# Reading a nanobody interface on a thioredoxin family protein

The target, an actinomycete thioredoxin family protein or one domain of it: MTRQRRQIILLTQADCALCDHAKRVLVRVAADHPLAVEEIGLDTPAGRDLAVRHGVLFAPGVLLDGTPFGYGRLSEKKLRKALTRHAPPRTHE

The starting nanobody: QVQLQESGGGLVQAGGSLRLSCAASGSNLDGSEMGWYRQAPGKQREFVAISGPNISFSAGSVKGRFTISRDNAKNTVYLQMNSLEPEDTAVYYCNVYQGGRDYWGQGTQVTVSA

In silico complex, binder last:
Amino acid sequence: MTRQRRQIILLTQADCALCDHAKRVLVRVAADHPLAVEEIGLDTPAGRDLAVRHGVLFAPGVLLDGTPFGYGRLSEKKLRKALTRHAPPRTHE
Amino acid sequence: QVQLQESGGGLVQAGGSLRLSCAASGSNLDGSEMGWYRQAPGKQREFVAISGPNISFSAGSVKGRFTISRDNAKNTVYLQMNSLEPEDTAVYYCNVYQGGRDYWGQGTQVTVSA
Repeated sequence: MTRQRRQIILLTQADCALCDHAKRVLVRVAADHPLAVEEIGLDTPAGRDLAVRHGVLFAPGVLLDGTPFGYGRLSEKKLRKALTRHAPPRTHE
Repeated sequence: QVQLQESGGGLVQAGGSLRLSCAASGSNLDGSEMGWYRQAPGKQREFVAISGPNISFSAGSVKGRFTISRDNAKNTVYLQMNSLEPEDTAVYYCNVYQGGRDYWGQGTQVTVSA
């Protein structure tokens, strides 16, 4: 049965152990929850703009469905809890 | 006990390509996290790529050039390396995370000449 795919933007930088941890968490969670993940570097104009706009102070940053989820060490438990909540209905289509 | 054997390393000219393989034995890797790391002399081991059953990532420094893939029927993970640069010279290690433990291969040397 098809579940709605949740959208993750992962904001990363070079030499980032917490980013490596976040990628491992996302791989594990994606096994159970459909995710689409876009990785954007904080050294790009788009990444810097997103970090400023969403208050991401250091890598990695995580946006879930367009809103800030967190930054720094990504918690698998916290992410799974957020993903098990029912997503708001998409009524405009 | 999971045992990992890397292969496919070697000497290649800059701009060239290599495909690394990592064959696993002792356990079924279906559903496991599998990845590639590398270490150049005097440097920390560096994340290169990771694959789960449904999603994969490459490190920012190799994005667009290196692609991880897996063949669960062969219990094998691959790293396709394109547009190689001398800075890619390192020992490449296969990694499997399973049952709360990391398992590592012995490594395969990749040397990229100018």

The site centers on a helical stretch of the target, where Leu26, Val27 and Ala30 lie among charged Asp20, Lys23, Arg24 and Arg28. Val37 and Glu39 sit on a neighboring strand. Residues are numbered sequentially along each chain, without an antibody numbering scheme.

All structures here are predicted, and every outcome is computed from them rather than measured. Each design is compared with the baseline, the best design up to that point.

## The CDR2 loop

Q: The binder's Pro53 has no lasting contact with the target. What does P53K do?

A: The prediction is essentially unchanged, and the starting design remains the baseline. Lys53 finds no partner either, while the binder's Asn54 loses its hydrogen bond to the target's Ala30 backbone. That bond appears to matter little.

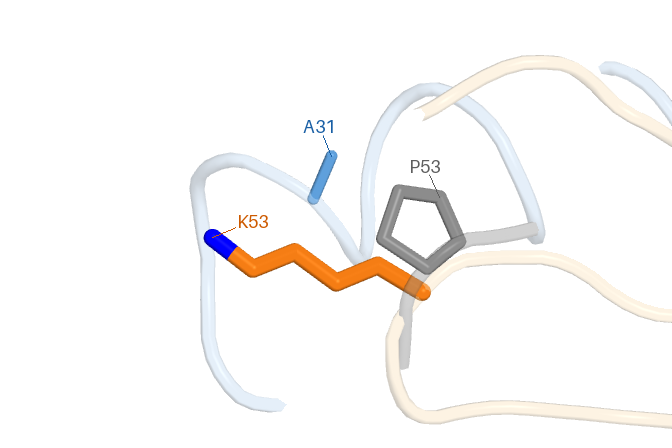
P53K near the target's Ala31, with the old side chain gray, the new one orange and target residues blue. In every panel, a dashed line is a polar contact in that particular model; some don't hold up in repeat predictions, and the text doesn't count them.

Q: Next door, the binder's Gly52 grazes the target's Val27. How does G52M fare?

A: It comes out far behind in the prediction, with no reliable placement on the target. Glycine takes little room and permits unusual backbone angles, and the loop may need either property.

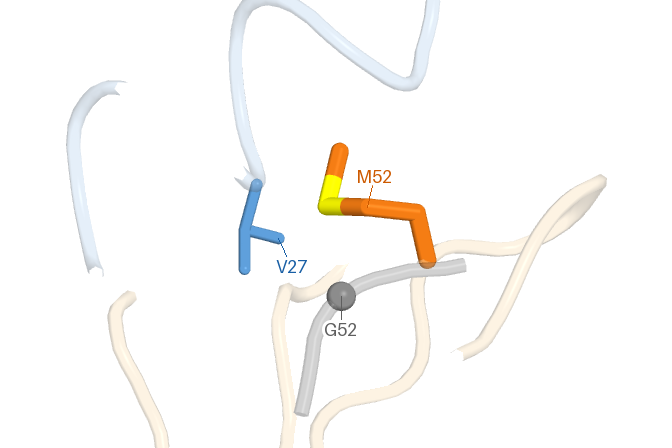
G52M beside the target's Val27.

Q: What about G52P + A59E, which replaces the same glycine along with the binder's Ala59, a light contact for the target's Lys23?

A: The predicted effect is strongly negative, and again no dependable complex emerges. Proline restricts the backbone and glutamate adds bulk and charge, but their effects cannot be separated here.

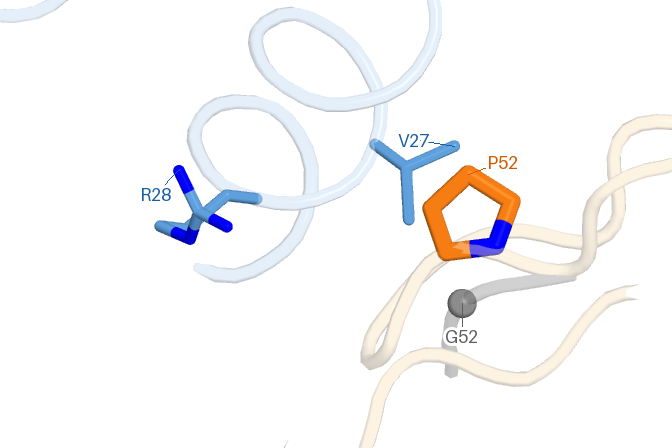
G52P laid onto the baseline pose, with the target's Val27 and Arg28.

## CDR3 and CDR1

Q: In the binder's CDR3, Gly99 stays clear of the target. Does G99N change anything?

A: Predicted binding is about level, so the baseline stands. Asn99 also makes no persistent contact, which probably explains the tolerance.

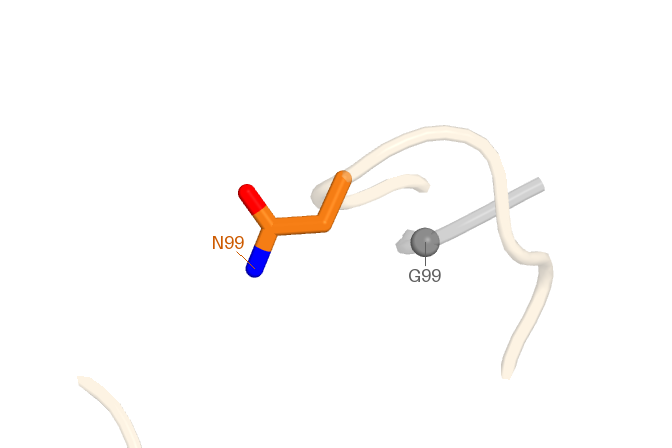
G99N, with no target residue close enough to draw.

Q: The binder's Glu33, in CDR1, rests against the target's Val27 and forms a salt bridge with Arg28. What happens with E33I + P53K, which also replaces the noncontacting proline?

A: The pair is predicted to stabilize the complex greatly and becomes the baseline. Ile33 packs against Val27 and Arg28, Lys53 brushes Ala30, and the binder's Asn54 again loses its hydrogen bond.

Because P53K alone is neutral, E33I is the likely source of the gain. A hydrophobic side chain can cover valine and the carbon portion of arginine without the cost of stripping water from a carboxylate. That seems to outweigh the salt bridge.

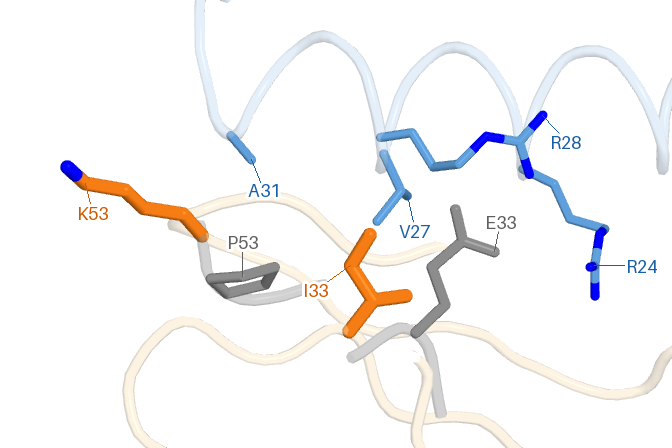
E33I + P53K with the target's Arg24, Val27, Arg28 and Ala31.

## CDR2 along the helix and strand

Q: The binder's Ser58 makes a backbone hydrogen bond to the target's Lys23, and Ala59 lies lightly against Asp20 and Lys23. Where does S58A + A59V land?

A: Far behind in the prediction. The binder shifts, Ala58 loses contact, and Val59 just reaches the target's Glu39. New contacts form, including one between the binder's Phe47 and Glu39, but packing on the target's Asp20, Arg24 and Arg28 is lost. Alanine has the same backbone atoms as serine, so the missing bond may reflect altered loop shape or crowding by valine.

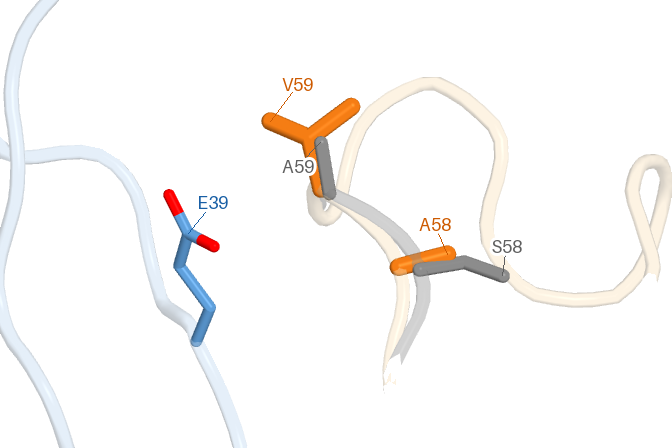
S58A + A59V near the target's Glu39, with the old binder laid onto the new pose.

Q: The binder's Ile50 sits against the target's Arg24 and Val27. What follows from I50L + S58G, which also replaces the serine bonded to Lys23?

A: This design is predicted to bind much worse, and its position is uncertain. Leucine branches differently from isoleucine, and glycine loosens the backbone. Either could disturb the fit.

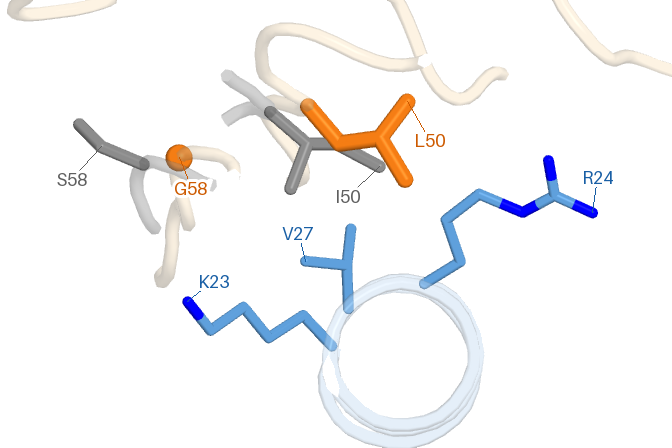
I50L + S58G with the target's Lys23, Arg24 and Val27.

Q: The binder's Phe57 spans the target's Lys23, Leu26, Val27 and Val37, while Ala59 skims Asp20 and Lys23. What is the effect of F57D + A59N?

A: It is predicted to destabilize the complex severely, leaving no trustworthy pose. Aspartate is a poor chemical match for a largely hydrophobic patch, though Asn59 may share the blame.

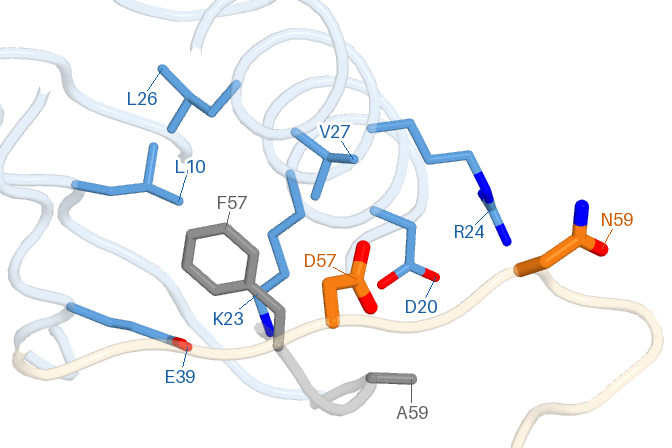
F57D + A59N with target residues including Asp20, Lys23, Leu26 and Val27.

Q: And F57M alone, which puts a flexible hydrophobic chain where the ring meets that patch?

A: The predicted effect is also strongly negative. Met57 keeps the target's Lys23 and Val37 but loses Leu26 and Val27. The binder moves, gaining a hydrogen bond from its Tyr37 to the target's Asp20 while giving up the one from Ser58 to Lys23. Hydrophobicity alone seems insufficient, and the ring's broad, rigid shape probably matters.

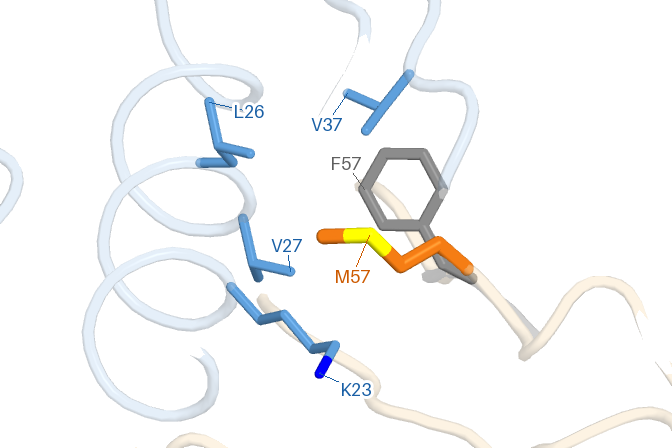
F57M with the target's Lys23, Leu26, Val27 and Val37, the old binder laid onto the new pose.

Q: G52I + F57I replaces both that ring and the glycine beside the target's Val27. How does it compare?

A: It comes out behind in the prediction. In a shifted pose, Ile52 packs against the target's Val27 and Arg28, while Ile57 holds Leu26, Val27 and Val37. Position 57 no longer packs on Lys23, and the binder's Ser58 loses its bond to that residue. A larger residue can therefore fit at 52, but perhaps only with a rearrangement that costs other contacts.

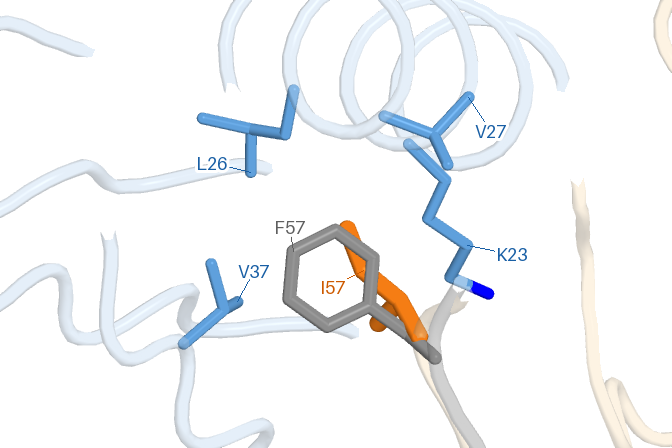
F57I with the target's Lys23, Leu26, Val27 and Val37, the old binder laid onto the new pose.

Q: The binder's Lys53 only brushes the target's Ala30, whereas Phe57 covers the hydrophobic patch. What does K53R + F57S give?

A: Much worse predicted binding, with no convincing placement. Arginine preserves the charge at a peripheral position, so the small, polar Ser57 is the likelier cause, although it is not tested alone.

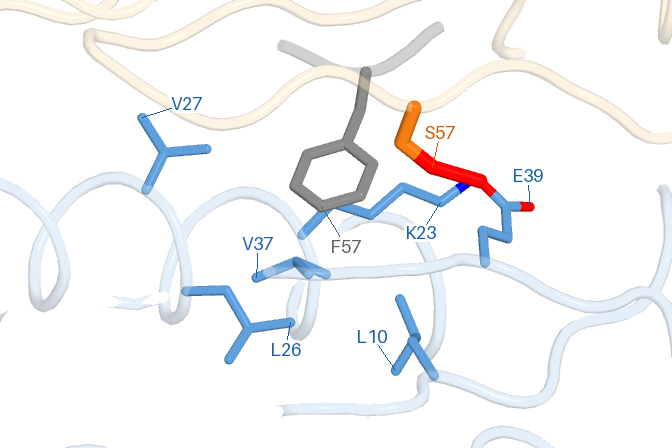
F57S with target residues including Lys23, Leu26, Val27 and Val37.

## Around Val27, Arg28 and Asp20

Q: The binder's Tyr97, in CDR3, leans on the target's Arg28. What does Y97K do?

A: It comes out far ahead in the prediction and joins E33I + P53K in the baseline. Yet Lys97 makes no lasting contact with the target, so the contacts do not explain the gain. The tyrosine's packing is evidently dispensable in the model.

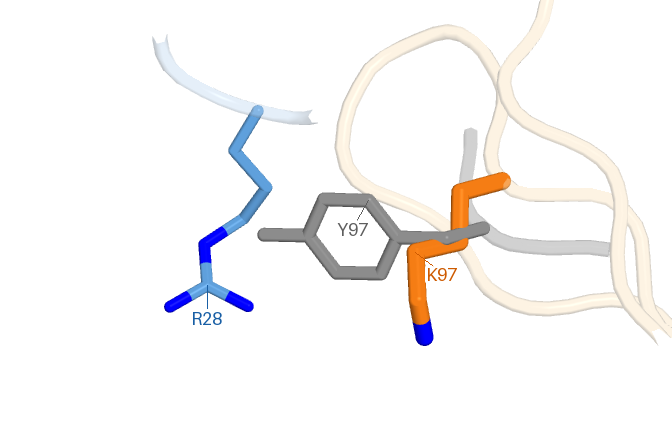
Y97K near the target's Arg28.

Q: Back at the binder's Ala59, lightly touching the target's Asp20 and Lys23, what is the effect of A59Y?

A: It is predicted to destabilize the complex sharply, and no reliable pose remains. There may be too little room for a ring so close to the helix.

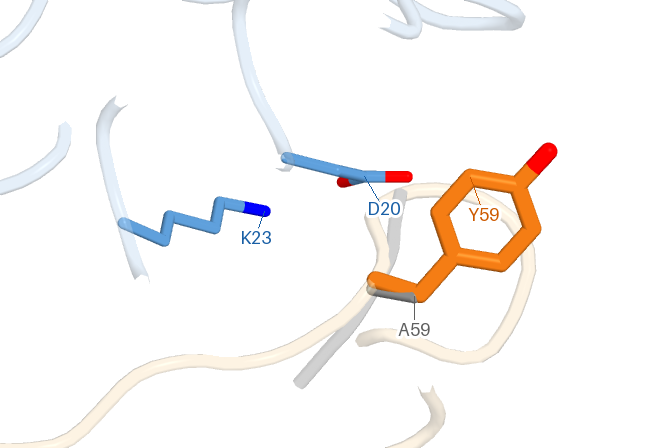
A59Y laid onto the baseline pose, with the target's Asp20 and Lys23.

Q: The binder's Ile33 covers the target's Val27 and Arg28. How does I33S fare?

A: It is predicted to bind worse. Ser33 only grazes Val27 and no longer packs against Arg28. This suggests that isoleucine contributes useful hydrophobic surface, beyond simply removing glutamate's charge.

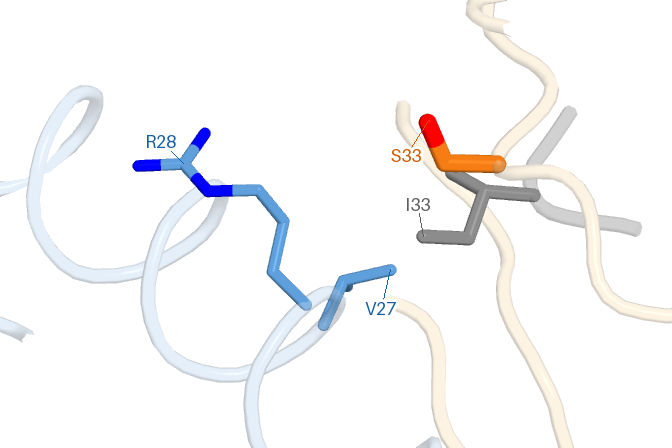
I33S with the target's Val27 and Arg28.

Q: What about A59N alone, a modest enlargement of the alanine beside the target's Asp20 and Lys23?

A: The predicted effect is strongly negative. Asn59 keeps the same light contacts, but the binder's neighboring Gly60 loses a backbone hydrogen bond to Asp20. Every design with a larger residue at 59 falls behind, suggesting that a small one lets this segment lie close to the target.

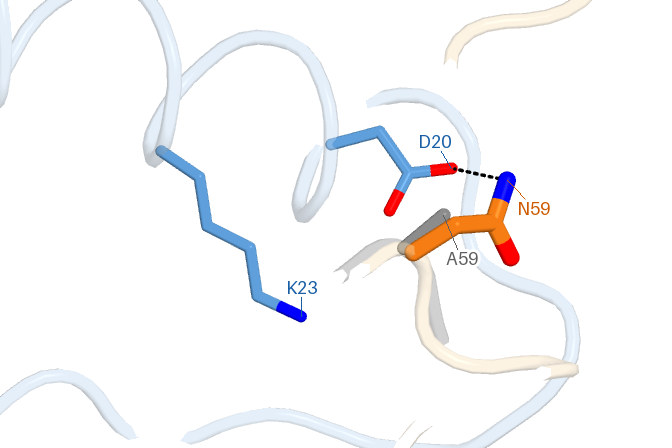
A59N with the target's Asp20 and Lys23.

Q: The binder's Ser51, in CDR2, makes only glancing contact with the target's Val27. What does S51R do?

A: It is predicted to bind far worse. Arg51 keeps that glancing contact, but the binder's Ile55 loses its packing against the target's Leu26 and Ala30. The long, charged side chain may act indirectly by disturbing the loop.

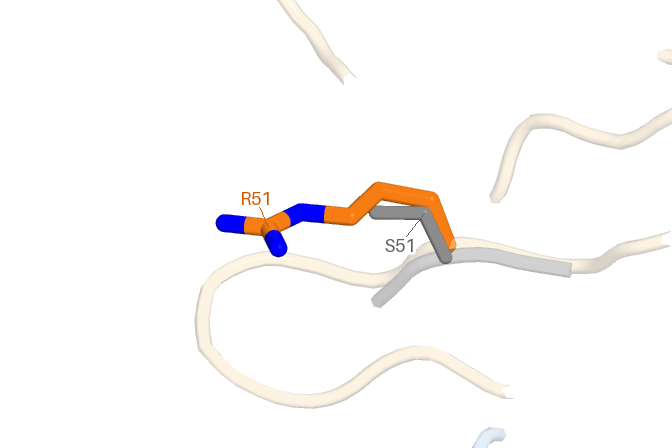
S51R, with no target residue close enough to draw.

## The whole interface

The best design carries E33I + P53K + Y97K. It is predicted to bind far better than the starting nanobody, with a confidently modelled interface.

Its sequence: QVQLQESGGGLVQAGGSLRLSCAASGSNLDGSIMGWYRQAPGKQREFVAISGKNISFSAGSVKGRFTISRDNAKNTVYLQMNSLEPEDTAVYYCNVKQGGRDYWGQGTQVTVSA

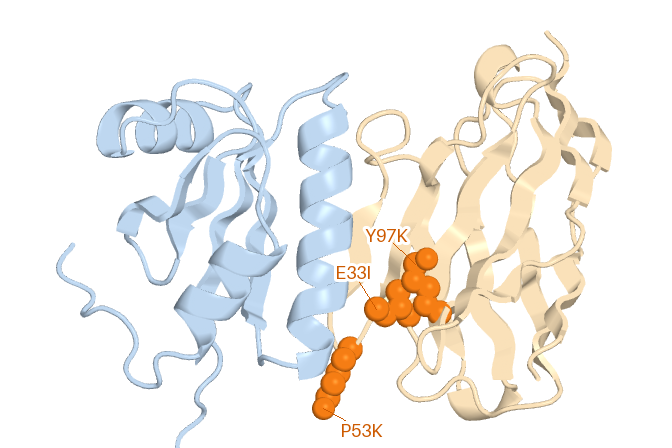
The final complex, with the target pale blue, the binder pale orange and the side chains that differ from the start as orange spheres.

The predictions favor hydrophobic coverage of the target's Val27 and its neighbors. The binder's Phe57 supplies an aromatic ring across Lys23, Leu26, Val27 and Val37, and Ile33 suits Val27 and Arg28 better than glutamate or serine does. The binder's Ile50, Ile55 and Phe47 extend the packing, though none is tested alone.

Polar contacts border this core, with backbone hydrogen bonds from the binder's Ser58 to Lys23 and Gly60 to Asp20, and a salt bridge from its Lys63 to the target's Glu39. Binder positions 53 and 99 tolerate the single replacements tried, and lysine is preferred over tyrosine at 97 for reasons that remain unclear.

The predictions argue against replacing the Phe57 ring, enlarging Ser51, Gly52 or Ala59, or disturbing the segment around Ser58. These small residues touch the target sparingly, but they seem to let CDR2 settle against the helix.